Student: A lysine projects from a strand running through the site on our target, vascular endothelial growth factor receptor 3 from Geodia barretti.

The target sequence is: MAVERGSEGYYRVASGKTEKVPVKWMAPESIEDHIYTHKTDVWSFGVTCWEVFTCGAVPYPGLNPLNVPRELKLGRRLERPSSAVCSDEIWSMLLRCWSDDPKDQPNFPTLMEILFNLSGQ

The starting nanobody is: QVKLEESGGGSVQAGGSLRLSCAASGHTDEDFVRGWFRQVPGKEREGVARIDGPTDGKWYADSVRDRFTISQDNAKNTVYLQMNSLKLEDTAIYYCTLTVADDDWNSIFENVWGQGTQVTVSS

In silico complex, binder last:
Amino acid sequence: MAVERGSEGYYRVASGKTEKVPVKWMAPESIEDHIYTHKTDVWSFGVTCWEVFTCGAVPYPGLNPLNVPRELKLGRRLERPSSAVCSDEIWSMLLRCWSDDPKDQPNFPTLMEILFNLSGQ
Amino acid sequence: QVKLEESGGGSVQAGGSLRLSCAASGHTDEDFVRGWFRQVPGKEREGVARIDGPTDGKWYADSVRDRFTISQDNAKNTVYLQMNSLKLEDTAIYYCTLTVADDDWNSIFENVWGQGTQVTVSS
């Protein structure tokens, strides 16, 4: 995946071959429009964090991966982990990673600050 | 093994129309999505339209909505793209897709085969 720094631009993936696409980890604009930005990375980071807090649960269990883009646009999101380590603050951070509007999503410096402050406890 | 064959491209004046076709051969799952993307050489690909095989649900990129129509004939394993009111910026190589769920039920496979079909719009 190509990354463009210092802009709100997007990246497109060029392909003429069969691709395995991990849609349950991807921002809707990456799935639908092949747009890759720092914010689509934030979305995917949120899913990875969720996996950690659920001890490796499968995202959206039973959801047909072909339906993921439609479900996300209708507002479906991952469920809050039951782990006591997933505090209200962590859960709020995760929800922001999956905001509909990328402008409402945190940037990585903000995420690192949140996680650093929590790990210091 | 799935094979995809695009056809119907060519040269047309701005404002004109073209109809692209894409036949699929080989095995096809019951749940699938057909689609089209386009690419200008040296640039990244752009999704154009998709159609859900079982439900006939359709999606279009904003740049082509109201001008392009995707449709399918599943008896012939063929997807179509009717392109009307063509613009200079529609010039590209057009590729069709067949997308199915991966066995892990977490991912999809997007199949793109062949060389695509060239669409050239001139003023």

How does the binder meet that lysine?

Tutor: The lysine is target K20, and binder D102 and D104 in CDR3 form salt bridges with it. Binder I108 and E110 pair their backbones with the same strand, while R50 in CDR2 bridges to target E32. Numbering is sequential along each chain. All structures and binding effects here are a prediction model's presumably reasonable guesses, not measurements.

Student: What comes of F32Y in CDR1 with N106V in CDR3?

Tutor: The variant ranks far worse and cannot be placed reliably. Binder F32 only grazes target L66, whereas N106 hydrogen-bonds to target K24 and lies against W25. Valine's side chain cannot make that bond, which may contribute.

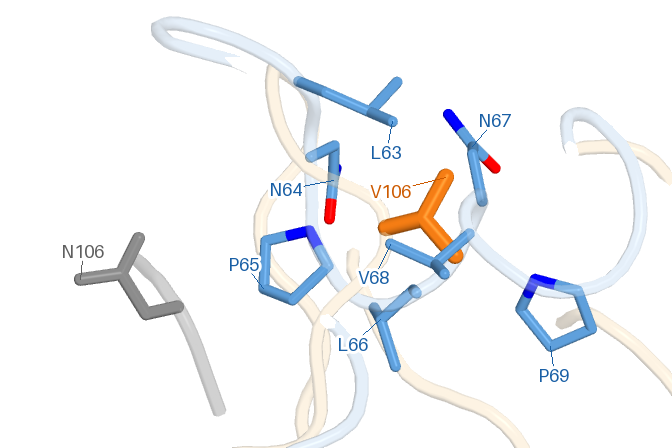
N106V laid onto the earlier pose near target L63 to P69, with the old side chain gray, the new one orange and target residues blue. Each close-up shows one of several predicted models, with close polar atoms joined by dashes; some don't hold up in repeat predictions, and the text doesn't count them.

Student: And V100Q alone, in CDR3?

Tutor: The predicted effect is negative. Valine makes only marginal contact with target L66, and the variant's pose is uncertain, so the contacts offer no explanation.

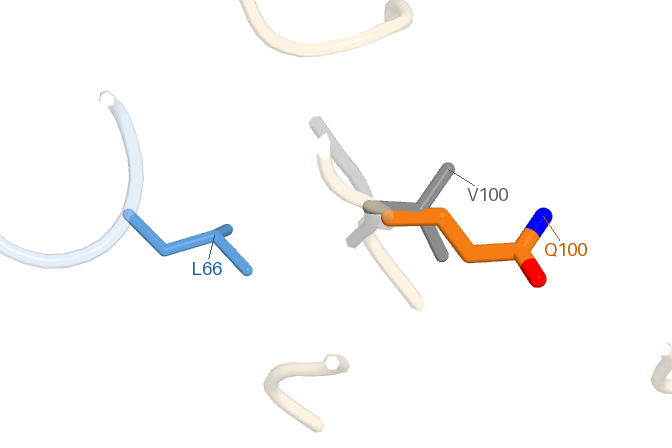
V100Q laid onto the earlier pose beside target L66.

Student: How about R50K and W59Y in CDR2, with A101Y and W105M in CDR3?

Tutor: The modelled interface deteriorates sharply, leaving no dependable pose. W59 has no regular partner, but R50 pairs with target E32, A101 sits against target P65 and L66, and W105 covers target G62, N64 and P65. Tyrosine may crowd alanine's space, and methionine lacks tryptophan's broad face.

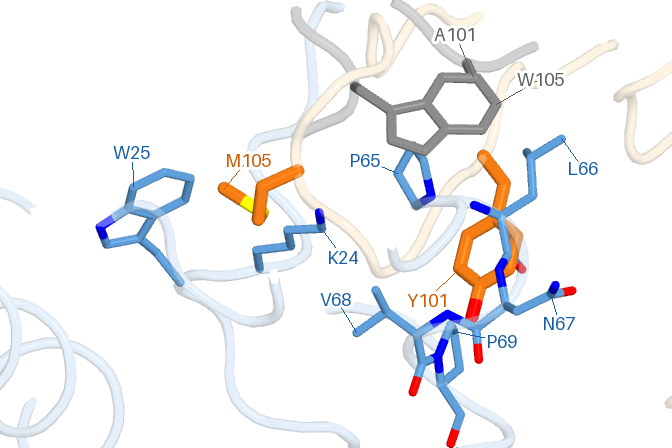
W105M and A101Y laid onto the earlier pose near target K24, W25, P65 and L66.

Student: What do A101I, S107M, F109D and V112Y do in CDR3?

Tutor: They are expected to make a much weaker binder, with no clear placement. F109 lies along target T18 to K20, and aspartate would put a negative charge near target E19. The other replacements add bulk near target P65, K20 and K17, respectively, so crowding is also possible.

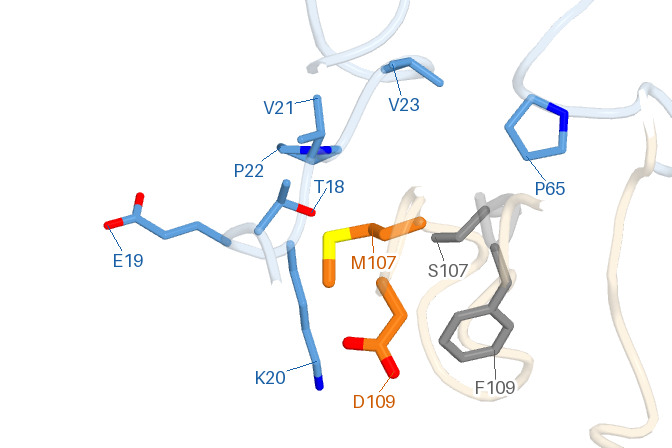
S107M and F109D with target T18 to V23 and P65.

Student: Suppose we combine D52E in CDR2 with N106D, S107N and V112Y.

Tutor: That ranks worse, and the new contacts are unresolved. D52 has no lasting contact and V112 scarcely any. Disturbing N106 at target K24 or S107 at target K20 seems a likelier cause.

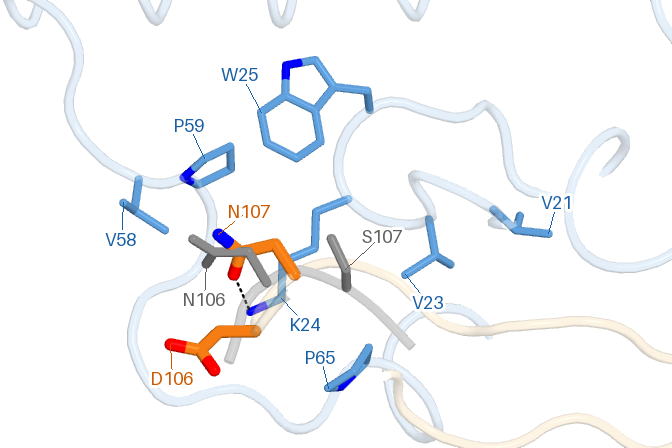
S107N and N106D with target V21, V23, K24 and W25.

Student: What about W105H by itself?

Tutor: It is predicted to destabilize the complex. W105 has a backbone hydrogen bond with target K24 and rests on G62, N64 and P65. Histidine's smaller ring may support this arrangement less well, though there is no trustworthy pose to confirm it.

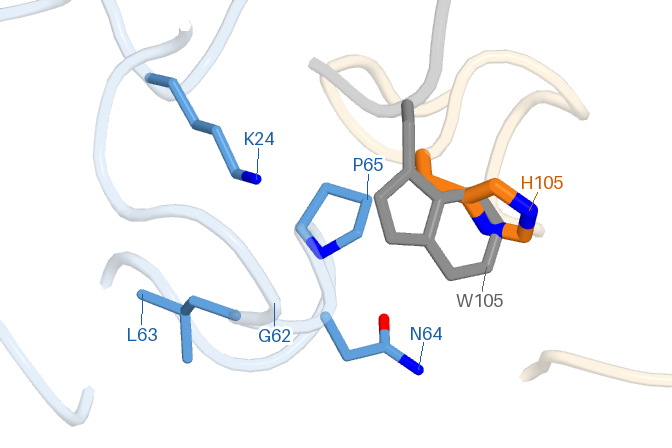
W105H with target K24 and G62 to P65.

Student: And N106H with F109P?

Tutor: The predicted effect is strongly negative, and the binder's position becomes uncertain. Histidine may disturb the bond to target K24. Proline removes the aromatic ring from the target strand and constrains the backbone between two binder residues that pair with it.

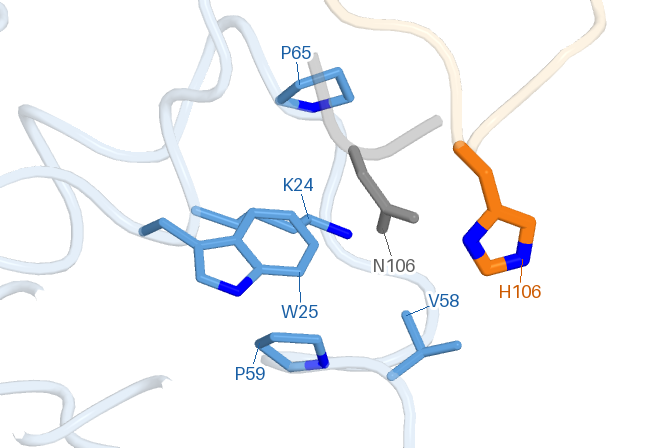
N106H laid onto the earlier pose near target K24, W25, V58 and P59.

Student: How do V100T and A101G fare?

Tutor: They rank far worse, without a settled pose. Glycine removes the methyl group resting on target P65 and L66 and may loosen the loop. Threonine adds polarity near that same leucine.

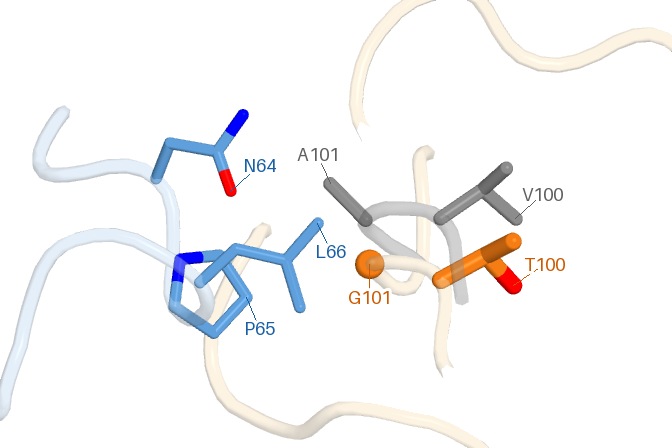
A101G and V100T with target N64, P65 and L66.

Student: What does T99R do, at the start of CDR3?

Tutor: The modelled interface improves, and this becomes the working design. Threonine merely brushes target L66, while arginine hydrogen-bonds to the backbone of target I31. Its length and hydrogen-bond donors probably help it reach that helix. The pose shifts: binder W59 gains target E32 and D33, framework W113 gains target V13, and F109 loses its packing against target E19.

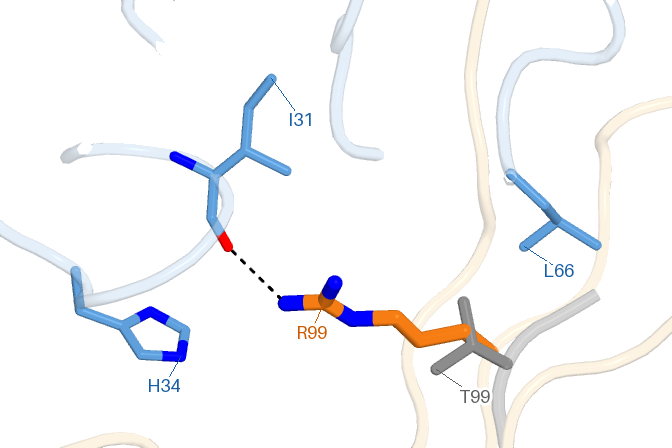
T99R near target I31, H34 and L66, with the old binder laid onto the new pose.

Student: From there, what about P54D in CDR2 with N106E, I108Y and N111L in CDR3?

Tutor: They are predicted to stabilize the complex, and all are kept. The pose shifts again. Position 106 gives up packing against target K24 and W25, and now has backbone-mediated bonds with K24 and G62. Position 108 loses its backbone pairing with target V21 and leaves P65 and L66, lying instead along K20, V21 and P22. Position 111 trades a bond to target T18 for backbone pairing with E19 and packing against E19 and V21. D54, like the proline, has no consistent contact.

Elsewhere, R99 gains a salt bridge to target E32 and S107 pairs with the backbone of target V23, while W59 loses its recent contacts and A101 leaves target P65. A better alignment of CDR3 along the strand may explain the gain, but no single replacement can claim it.

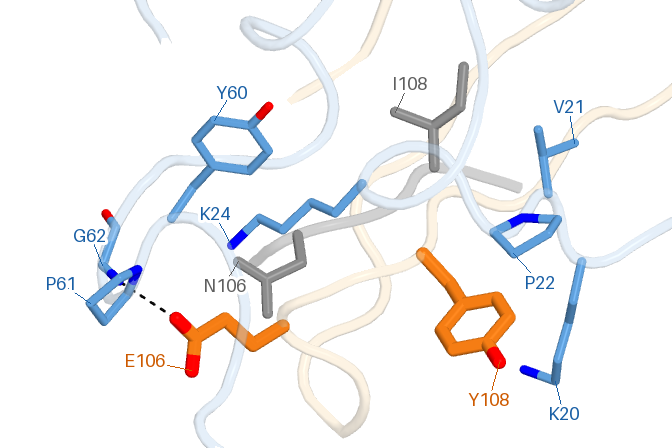
I108Y and N106E near target K20, V21, P22, K24 and G62, with the old binder laid onto the new pose.

Student: What if V100Q is now paired with W105N?

Tutor: The predicted effect is positive, and both join the working design. Q100 skims target L66, as valine does. W105 by now rests on target K20, and asparagine gives that up. E106 gains target V58, while A101 loses target L66 and W113 loses a backbone bond to target G16. These contacts hardly explain the gain. Since V100Q alone ranks worse in the starting design, context seems to matter.

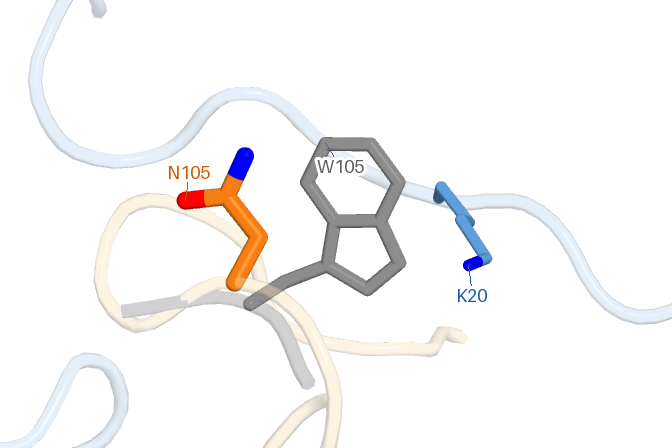
W105N with target K20.

Student: How about D102H, D104I, E106R and Y108T?

Tutor: Expect a much weaker binder. H102 loses the salt bridge to target K20. R106 loses the one to target K24, along with contacts to V58 and G62. T108 no longer reaches target K20, and I104 turns to target N64. Removing acids and adding a positive charge beside these lysines probably costs more than the new packing returns.

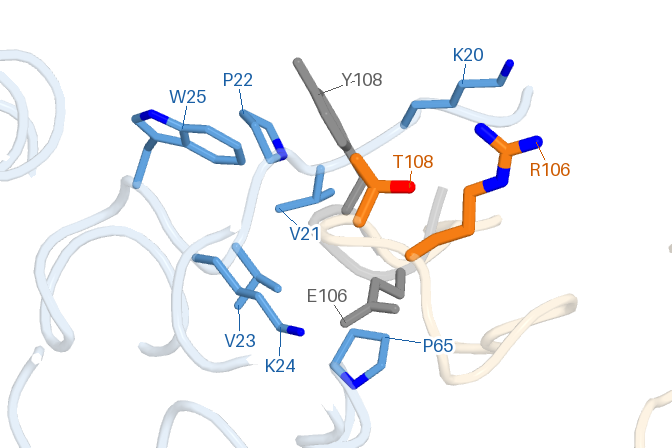
E106R and Y108T with target K20 to W25 and P65.

Student: And R99W with L111V?

Tutor: The modelled interface deteriorates greatly. Tryptophan leans on target I31 but loses arginine's hydrogen bond and its salt bridge to target E32. Binder R50 also comes near the like-charged target K73. V111 keeps leucine's contacts, so position 99 is the likelier cause.

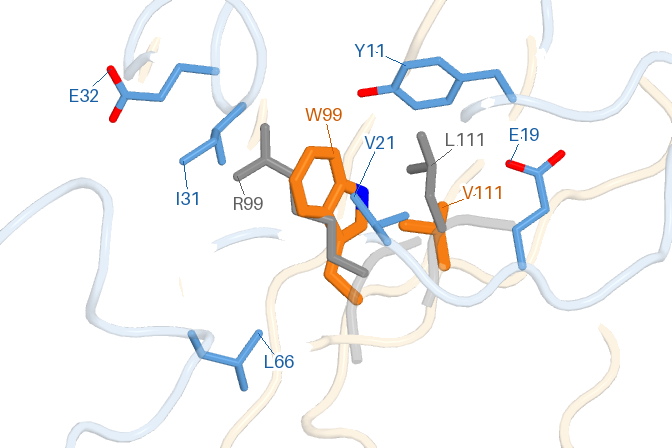
L111V and R99W with target E19, V21, I31 and E32.

Student: What follows from R50K, D102Q, L111Y and V112N?

Tutor: The variant ranks far worse. K50 keeps the salt bridge to target E32 but loses arginine's packing and its bond to that residue's backbone. Neutral Q102 cannot form the salt bridge to target K20, and S107 loses backbone pairing with target K24. Y111 reaches target H34 and N112 bonds to target T18, apparently without compensating.

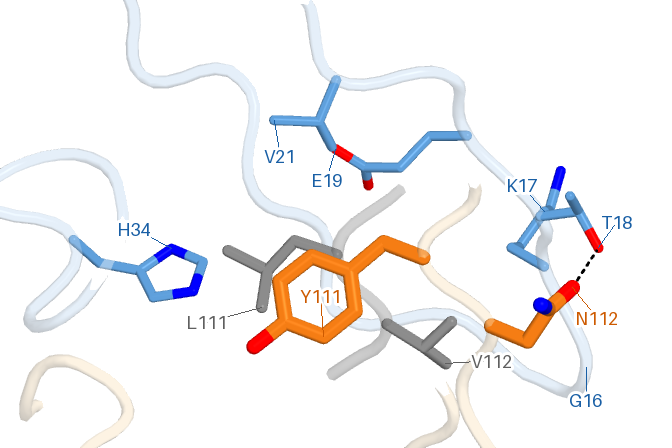
L111Y and V112N with target T18, E19, V21 and H34.

Student: And R50K with D104S, Y108D and L111A?

Tutor: They are predicted to destabilize the complex severely. K50 again keeps only its salt bridge, and R99 loses its own to target E32. D108 retains only target V21, A111 keeps its backbone bond but no longer covers that valine, and S104 loses a faint touch on target K20. Reduced strand coverage and a looser hold on the helix may both matter.

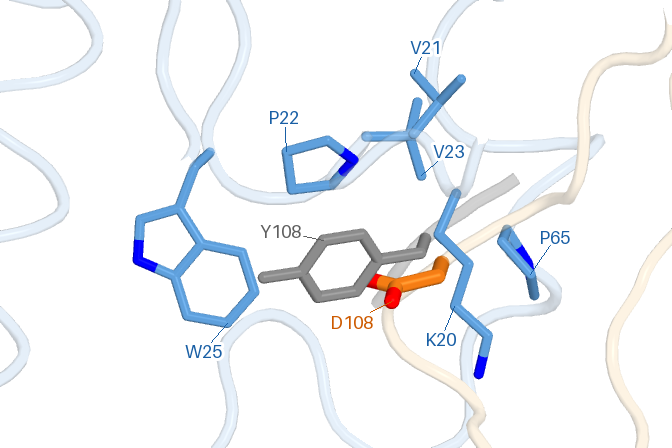
Y108D with target K20 to V23, W25 and P65.

Student: What does F32W do?

Tutor: The predicted effect is neutral, so the working design keeps phenylalanine. Either ring only grazes target L66, and a regained backbone bond from W113 to target G16 brings no evident benefit.

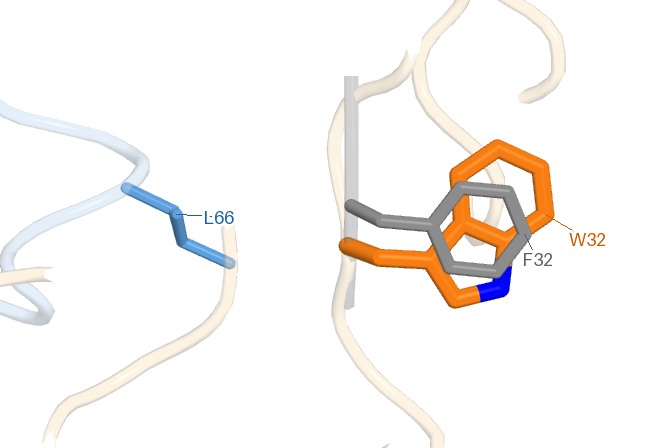
F32W with target L66.

Student: What about E30S and F32Y in CDR1, D56G in CDR2 and E110I in CDR3?

Tutor: The variant ranks about the same and is not kept. Positions 30 and 56 have no stable contact before or after, and position 32 stays at the fringe of target L66. Position 110 swaps packing against target T18 for K20, perhaps an even trade.

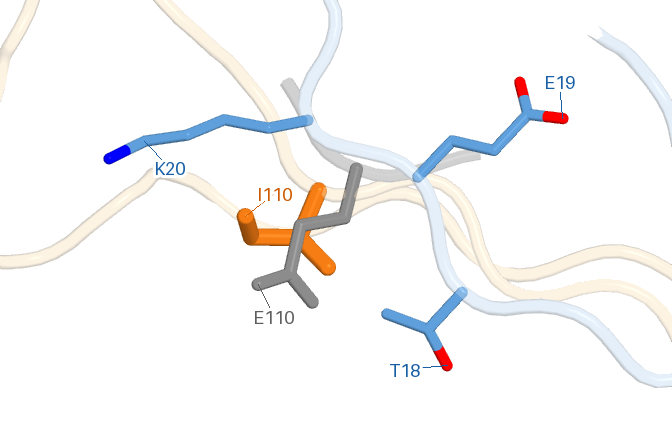
E110I with target T18, E19 and K20.

Student: Which design comes out best overall?

Tutor: The one carrying P54D, T99R, V100Q, W105N, N106E, I108Y and N111L. It ranks far better than the start, with moderate confidence in its predicted interface.

Its sequence is: QVKLEESGGGSVQAGGSLRLSCAASGHTDEDFVRGWFRQVPGKEREGVARIDGDTDGKWYADSVRDRFTISQDNAKNTVYLQMNSLKLEDTAIYYCTLRQADDDNESYFELVWGQGTQVTVSS

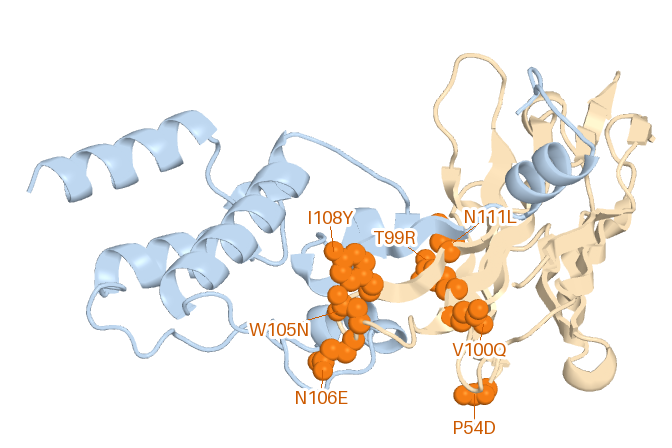
The final complex, with the target pale blue, the binder pale orange and side chains that differ from the start as orange spheres.

Student: So what does this target want from a binder?

Tutor: The predictions favor backbone pairing along target K17 to K24, supplied by binder S107, F109, L111 and W113. Large aromatic or nonpolar side chains cover that stretch: Y108 lies over target K20 to P22, and L111 on target V21. F109 fills the patch of target V21, V23, I31, P65 and L66, much of which I108 occupies at the start.

They also favor matched charges, with acids at binder 102 and 106 facing target K20 and K24, and arginines at binder 50 and 99 holding target E32. Of the retained replacements, only T99R shows its predicted benefit alone.

Variants that remove those charges, shrink 108 or 111, or put lysine at 50 rank far worse, although each carries other changes too. Binder positions 30, 32, 56 and 110 look tolerant in the final pose, but a replacement deserves fresh judgment whenever the pose shifts.